Designing an antibody against a fungal DUF1687 protein

The starting design is an antibody Fv that sits on a mostly helical patch of its target, a DUF1687 domain containing protein from leotiomyceta. Every structure and binding outcome here is computed rather than measured.

Target: MFKRLFGEHGAKNVVTLFHKPSSQASTRVLTLLKQTHAQSAATATGDQASSHDAQSKAERADFELDVTEAPPTSDQLKNIMEYLGGASAASKVVTGASSEIDALRRLQADGNTFQRPLVVNWNSGRAVVGENESEILSLLKKSAESS

Starting design: VH: EVQLVQSGPELKKPGASVKVSCKASGYDSTIYSINWVRQAPGQGLEWMGWIITQTGQATYADDFKGRFVFSLDTSVSTAYLQISSLKAEDTAVYYCERDENLDNWGQGTLVTVSS VL: DIQVTQSPSSLSASVGDRVTITCITSTDINHHLNWYQQKPGKVPKLLISGASNLQPGVPSRFSGSGSGTDFTLTISSLQPEDVATYYCLQLNSFPVTFGQGTKVEIK

Co-folded model of the target and the binder:
């Protein structure tokens, strides 16, 4: 019931970057996300976009960017691993983990086990570990028709 | 390897508090959690959550968020379960368990809550 | 939360019978399922880890199988000392979830 009301009030996609400032890869991802966020929020002009860029921009959702250095909560970690394929994703998200619960336990024991950069679109249920630009840009698209 | 010894049975009235202890002994150099499991009389096992021994971070299953608090005293290798505002439905055996050693349960602590 | 449905809730069998107990999970948990035995008045004892890995000291008549969502504990030849309640536990995802239990009795 309340989920439908929130959707009707135009809730934006929330995209979180779990950032590591000491990582060049994480900083490149941050730059990519900030640039894309500025483009999606701005009223496009001819100077800001070519006709190809305007079509690409029309396919991307306007989104809220959340950048955090904090570790994920237990609920966030569960969702991230589900988005990435369940238990098989555990070691991709948390170093050495063999299952989702093992990942949570390891993370709570040592926050440095969490892989960064990690980008999550909470609304579409998609996540990307690392800095792959095309995967991250795909994560930012609105739900494709039929997809 | 790790042995878990729990405190003795408790008889409490509704509204009181109780603190169950779980003392770990023996050698262990690995990262582990202490789990808490509840078993009401004649009922099944119910996982309550855990506490990480290295950081003291506690995580609770939803039904145990609020009145149930896990804690540690690392100086005596002891984990604690505190239950506040006790209710009759809190009557149960409470187990501590260390899942890293696969079969490492404490002996259980019966907490009885009656008027 | 992952639902774990254990069946049957109770059973009665003769010494020597083959007994099977099943657990069905609401979501794929790979092999992250344990089986426990709780004899009356005793603490639970781990029998099988990772769906199929028999624990040291557990009699070979116990076995576990399955992966994904469907899991089975088998006692190939039931013995009088196997009177207990058996629980499965999914430990793939938070929160960790027990099945409801299966009480095994001798006829």
């Amino acid at each position: 019931m309340f989920k439908r009301l929130f959707g009707e009030h135009g809730a934006k996609n929330v995209v979180t970057l779990f950032h590591k400032p000491s990582s060049q890869a994480s900083t490149r991802v941050l730059t990519l996300l900030k640039q894309t966020h500025a483009q999606s929020a701005a009223t496009a002009t001819g100077d800001q976009a070519s006709s190809h860029d305007a079509q690409s921009k029309a396919e991307r959702a306007d989104f809220e960017l959340d950048v955090t250095e904090a570790p994920p909560t237990s609920d966030q970690l569960k969702n991230i691993m589900e988005y990435l394929g369940g238990a098989s994703a555990a070691s991709k998200v948390v170093t050495g983990a063999s299952s989702e619960i093992d990942a949570l336990r390891r993370l709570q024991a040592d926050g440095n086990t969490f892989q960064r950069p990690l980008v999550v679109n909470w609304n579409s249920g998609r996540a990307v570990v690392g800095e792959n630009e095309s995967e991250i840009l795909s994560l930012l698209k609105k739900s494709a028709e039929s997809s | 390897e790790v042995q878990l010894v729990q405190s003795g049975p408790e008889l409490k009235k509704p509204g009181a508090s109780v603190k169950v202890s779980c003392k770990a002994s023996g050698y262990d150099s690995t990262i582990y959690s202490i789990n808490w499991v509840r078993q009401a009389p004649g009922q099944g096992l119910e996982w309550m959550g855990w506490i990480i021994t290295q950081t003291g971070q506690a995580t609770y299953a939803d039904d145990f968020k609020g009145r149930f608090v896990f804690s540690l005293d690392t100086s005596v290798s002891t984990a604690y379960l505190q239950i506040s505002s006790l209710k009759a439905e809190d009557t149960a055996v409470y187990y501590c368990e260390r899942d890293e050693n696969l079969d490492n349960w404490g002996q259980g602590t019966l907490v009885t809550v009656s008027s | 939360d992952i639902q774990v449905t254990q069946s049957p809730s109770s059973l009665s069998a003769s010494v020597g019978d083959r007994v099977t107990i099943t657990c069905i999970t609401s979501t794929d948990i790979n092999h992250h399922l344990n089986w426990y035995q709780q004899k009356p008045g005793k603490v639970p004892k781990l029998l099988i880890s990772g769906a199929s890995n028999l624990q040291p000291g557990v009699p070979s008549r116990f076995s576990g199988s399955g992966s994904g969502t469907d899991f089975t504990l088998t006692i190939s030849s039931l013995q009088p000392e196997d009177v207990a309640t058996y629980y499965c536990l999914q430990l793939n995802s938070f929160p960790v979830t027990f099945g409801q239990g299966t009480k095994v009795e001798i006829k």

Numbering is sequential along each chain. Antibody residues are marked VH or VL, and unmarked residues belong to the target.

In CDR-H2, VH Trp50 lies against target Ile101, Leu104 and Arg105, and joins VH Thr55 and VH Thr59 in hydrogen bonding to Gln108. In CDR-L3, VL Asn92 bonds backbone to backbone with Glu100 and Ile101, while VL Phe94 and VL Val96 cover Ile101. This design is the baseline until a candidate improves on it.

True or false: relative to the baseline, would VL Leu91Tyr + VL Val96Arg favor binding?

Prediction: False; it would strongly disfavor binding. VL Leu91 only grazes Ser99 and Ile101, but VL Val96 rests on Ile101. The candidate cannot be placed reliably. Crowding that hydrophobic residue with a ring and a charge is a plausible cause.

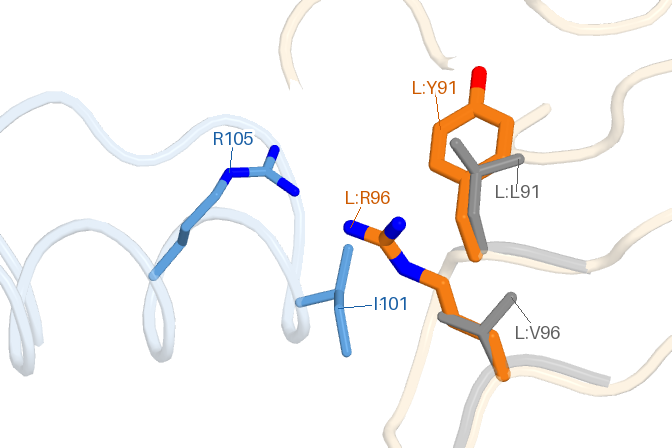
VL Val96Arg + VL Leu91Tyr overlaid on the baseline pose near Ile101 and Arg105, with old side chains gray, new ones orange and target residues blue. These views use one predicted model apiece and draw its polar contacts as dashes; the description keeps to bonds found in a majority of the models.

Should VH Gln57Leu + VL Leu91Met be considered a downgrade from the baseline?

Prediction: No, essentially a lateral move. VH Leu57 leans on Gln108 as glutamine does, suggesting the amide is dispensable, and VL Met91 stays marginal. VL Asn92 loses its bond to Glu100 and VL Phe94 leaves Ile101, without evident cost. The baseline stays.

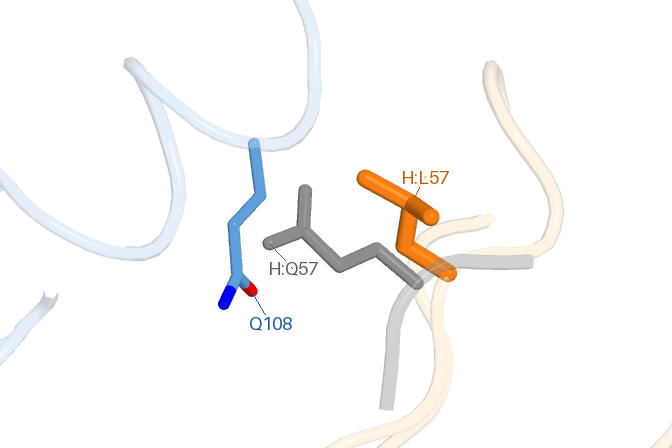
VH Gln57Leu beside target Gln108.

Does VH Thr55Phe + VH Asp99Tyr + VL Asn92Asp cost us anything in binding?

Prediction: Yes, much binding is lost, and no trustworthy pose emerges. Phenylalanine lacks the hydroxyl with which VH Thr55 can bond to the Gln108 backbone. VH Tyr99 adds bulk near Arg105, and VL Asp92 brings negative charge near Glu100. Any of these might be responsible.

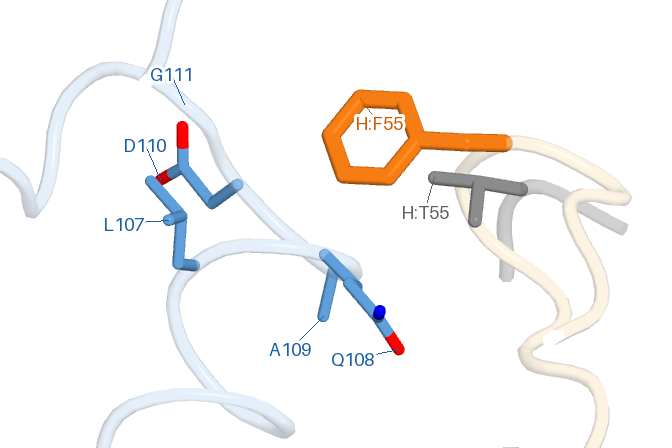
VH Thr55Phe overlaid on the baseline pose, with target Leu107 through Gly111.

True or false: VH Ser33Trp + VH Thr55Leu + VH Thr59Ser would favor binding over the baseline.

Prediction: False; binding would be about the same, although the pose shifts. VH Trp33 reaches Leu104 and Arg105, VH Leu55 moves to Ser74, Leu104 and Leu107, and VH Ser59 bonds to Asp75 instead of Gln108. Meanwhile VH Trp50 loses its Arg105 contact and its Gln108 bond. Gains and losses seem to cancel, so the baseline stays.

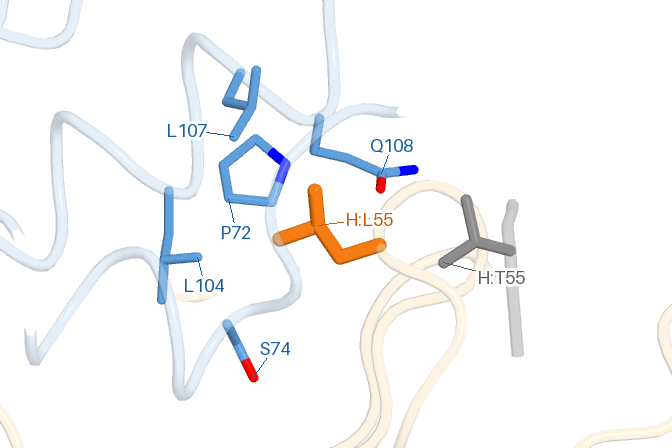
VH Thr55Leu near target Ser74, Leu104 and Leu107, with the old binder overlaid on the new pose.

Is VL Asn92Val + VL Phe94Tyr a downgrade from the baseline?

Prediction: Yes, a downgrade, with the pose left uncertain. Branched valine may distort the backbone that meets Glu100 and Ile101, while tyrosine adds a polar hydroxyl to a ring resting on Ile101 and Leu104. The effects cannot be separated.

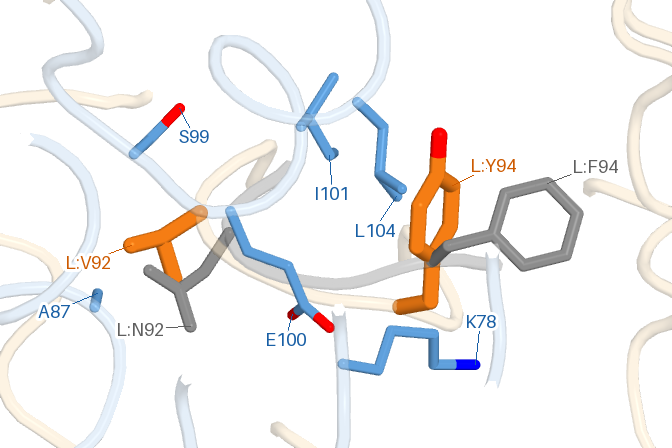
VL Phe94Tyr + VL Asn92Val near target Lys78, Glu100, Ile101 and Leu104.

Do we give up any binding with VH Ser33Met + VL Asn92Tyr?

Prediction: Yes, a great deal. VH Ser33 has only a faint Arg105 contact to lose, whereas VL Asn92 holds the target's backbone. That casts suspicion on the tyrosine, but there is no dependable pose to check.

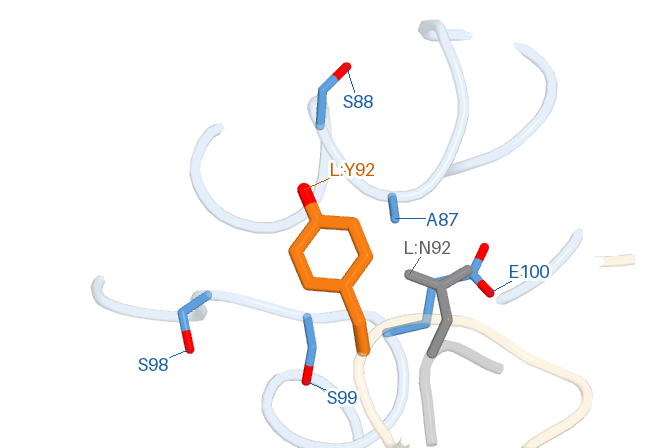
VL Asn92Tyr near target Ala87, Ser99 and Glu100.

True or false: relative to the baseline, VH Ile31Leu + VH Ser33Leu + VH Thr59Tyr would favor binding.

Prediction: True. In CDR-H1, VH Leu33 now presses against Arg105, while VH Leu31 makes no lasting contact. VH Tyr59 trades threonine's Gln108 bond for packing against Ser74 and Leu104. Gln108 gains a bond to the VH Ala58 backbone, and VL Phe94 adds contact with Lys78 and Glu100. The larger side chains probably fill space that serine and threonine leave open. This candidate becomes the baseline.

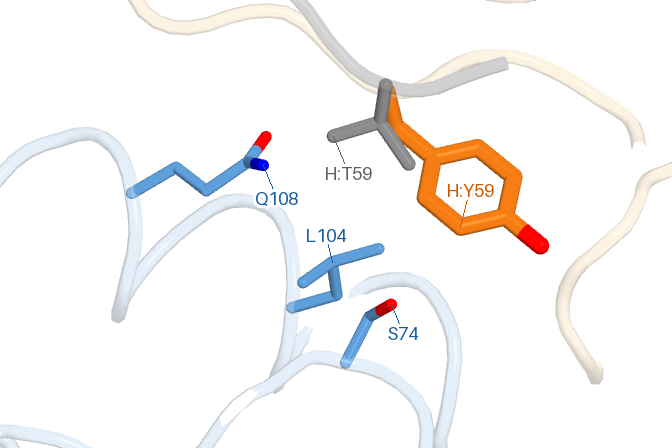
VH Thr59Tyr with target Ser74, Leu104 and Gln108.

Should we count VH Leu31Ala + VH Tyr59Glu + VL Asn92Gln as a downgrade?

Prediction: Yes, a large one, with no convincing placement. Glutamate replaces the ring on Ser74 and Leu104 with a charge, likely a poor match for leucine. Even the modest lengthening of VL Asn92 may contribute.

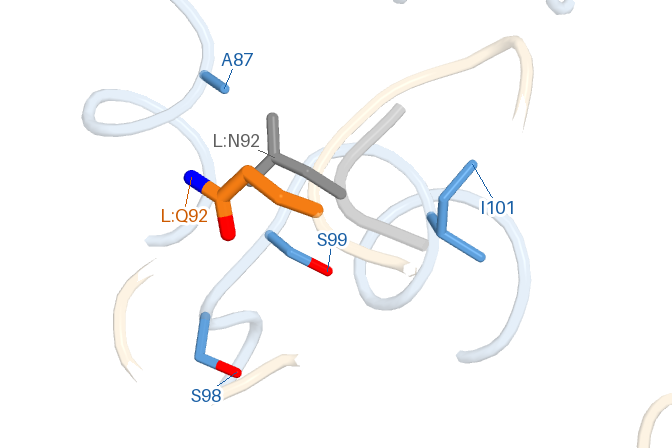
VL Asn92Gln near target Ala87, Ser98, Ser99 and Ile101.

Does VH Leu31Ile + VL Leu91Gly cost us anything in binding?

Prediction: No cost; binding holds. VH position 31 still has no stable contact, and VL Gly91 skims Ser99 and Ile101 as leucine does. Neither side chain appears to carry the interface. With nothing gained, the baseline stays.

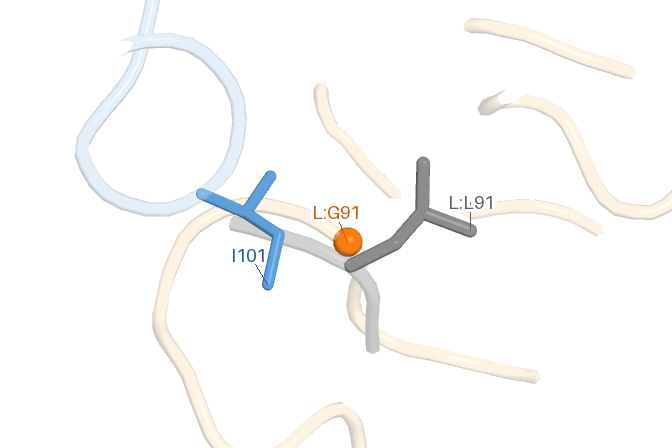
VL Leu91Gly beside target Ile101.

True or false: VH Thr55Asn + VL Leu91Ser + VL Asn92Ser would favor binding over the baseline.

Prediction: False; it would sharply disfavor binding, and the pose is unresolved. Since VL position 91 tolerates both methionine and glycine, the likelier causes are disturbing the hold of VH Thr55 on Gln108 and Ala109, or the backbone bonds of VL Asn92.

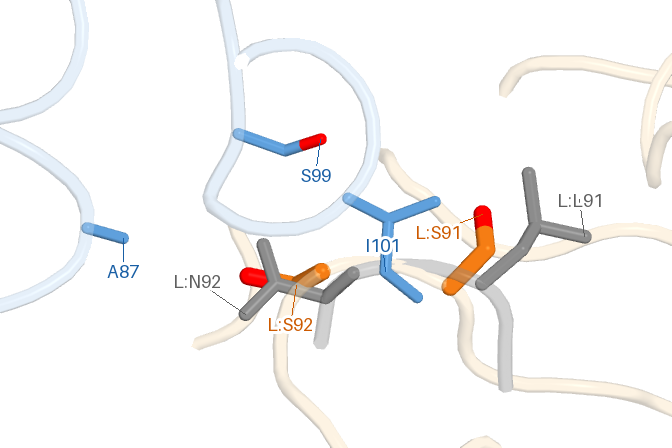
VL Asn92Ser + VL Leu91Ser near target Ala87, Ser99 and Ile101.

Would VH Gln57Lys + VL Asn92Gly be a downgrade from the baseline?

Prediction: No, an upgrade. VH Lys57 still lies along Gln108, and VL Gly92 keeps the backbone bond to Glu100, though not to Ile101. Target Lys78 exchanges its bond to the VL Phe94 backbone for a salt bridge with framework VL Asp1, and VL His32 settles against Ser98. Glycine's flexibility may let the light chain sit better, although neither mutation is tested alone. Both enter the baseline.

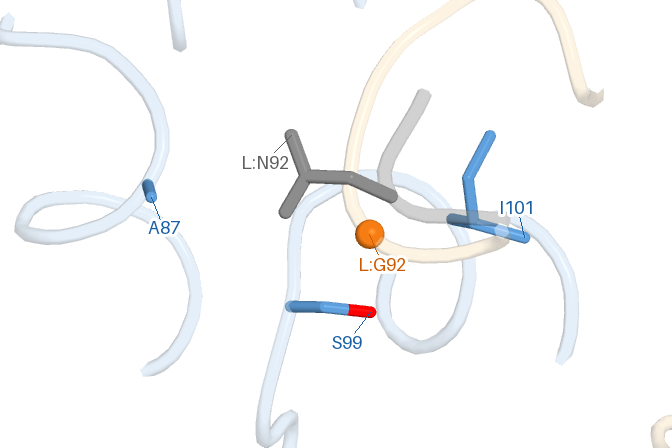
VL Asn92Gly near target Ala87, Ser99 and Ile101.

Is there a binding cost to VH Trp50His + VL Ser93Asn?

Prediction: Yes, a heavy one, and no clear pose remains. Histidine is probably too small and polar to replace tryptophan across Ile101, Leu104 and Arg105. Asparagine may also upset the hydrogen bond from VL Ser93 to Glu100.

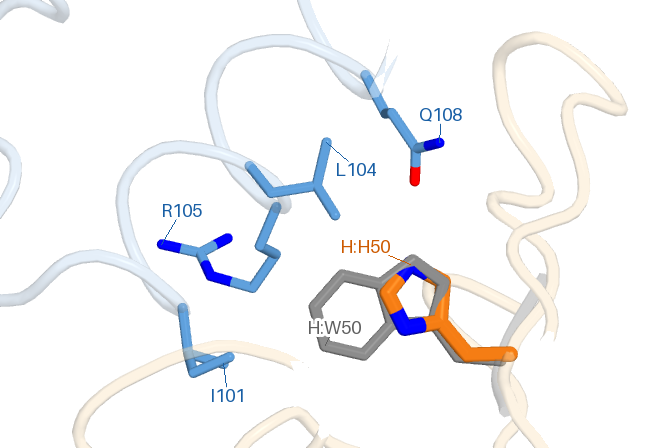
VH Trp50His overlaid on the baseline pose, with target Ile101, Leu104, Arg105 and Gln108.

True or false: relative to the baseline, VH Ile52Gly + VL Gly92Ala would favor binding.

Prediction: False; it would greatly disfavor binding. VH Ile52 loses the side chain that covers Gln108 and Ala109, and VL Ala92 restricts the backbone that meets Glu100. Either could explain why the candidate finds no reliable position.

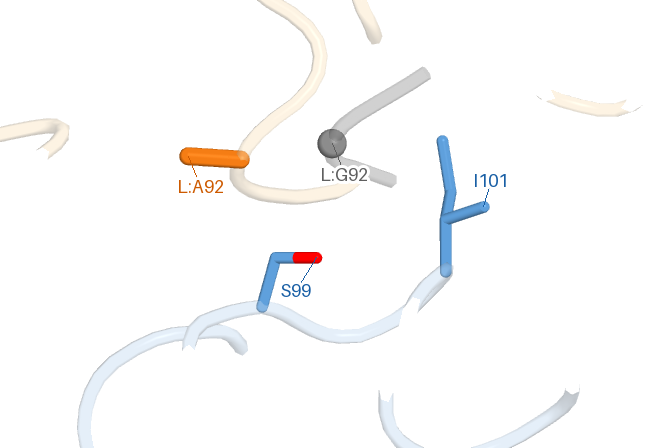
VL Gly92Ala beside target Ser99 and Ile101.

Should VH Gln54Arg + VL Gly92Ser be considered a downgrade?

Prediction: Yes, a severe one, with the placement in doubt. VH Gln54 only brushes Ala109, so losing glycine is the stronger suspect, though arginine's bulk and charge could matter. Glycine and asparagine readily adopt backbone angles that strain other residues, which would fit every result at VL position 92.

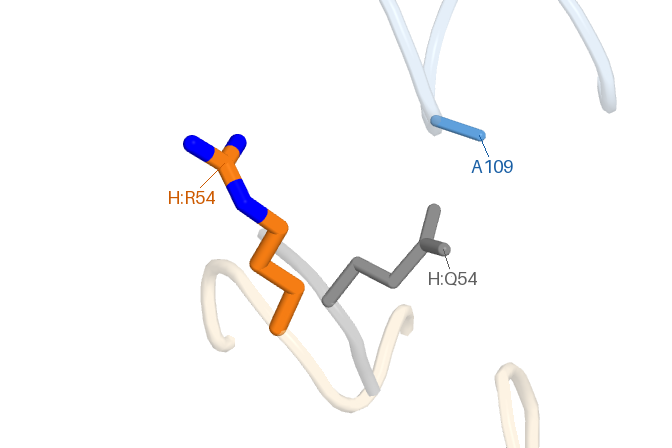
VH Gln54Arg overlaid on the baseline pose beside target Ala109.

The best design overall carries VH Ile31Leu + VH Ser33Leu + VH Gln57Lys + VH Thr59Tyr + VL Asn92Gly. It is predicted to bind far better than the start, with moderate confidence in the modelled interface.

Final design: VH: EVQLVQSGPELKKPGASVKVSCKASGYDSTLYLINWVRQAPGQGLEWMGWIITQTGKAYYADDFKGRFVFSLDTSVSTAYLQISSLKAEDTAVYYCERDENLDNWGQGTLVTVSS VL: DIQVTQSPSSLSASVGDRVTITCITSTDINHHLNWYQQKPGKVPKLLISGASNLQPGVPSRFSGSGSGTDFTLTISSLQPEDVATYYCLQLGSFPVTFGQGTKVEIK

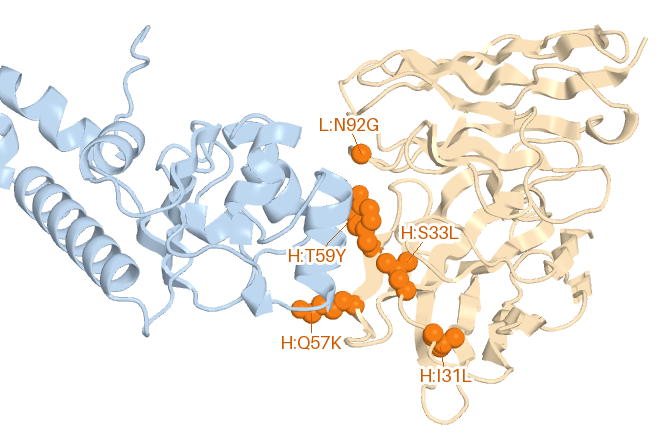
The final complex, with the target pale blue, the binder pale orange and side chains that differ from the start as orange spheres.

The predictions favor a binder that covers target Ile101, Leu104 and Arg105 with aromatic and aliphatic side chains: VH Trp50, VH Tyr59, VH Leu33, VL Phe94 and VL Val96. Around Gln108 and Ala109, they favor the packing of VH Ile52 and the small hydrogen-bonding VH Thr55. Near Glu100, they favor VL Ser93 and glycine at VL position 92, with asparagine workable, while acidic VL Asp1 pairs with Lys78.

There is some latitude at VH positions 31 and 57 and VL position 91. The changes to avoid are charges against the hydrophobic patch, smaller replacements for VH Trp50 or VH Ile52, and other residues at VL position 92. Because every candidate combines mutations, each of these preferences remains an inference.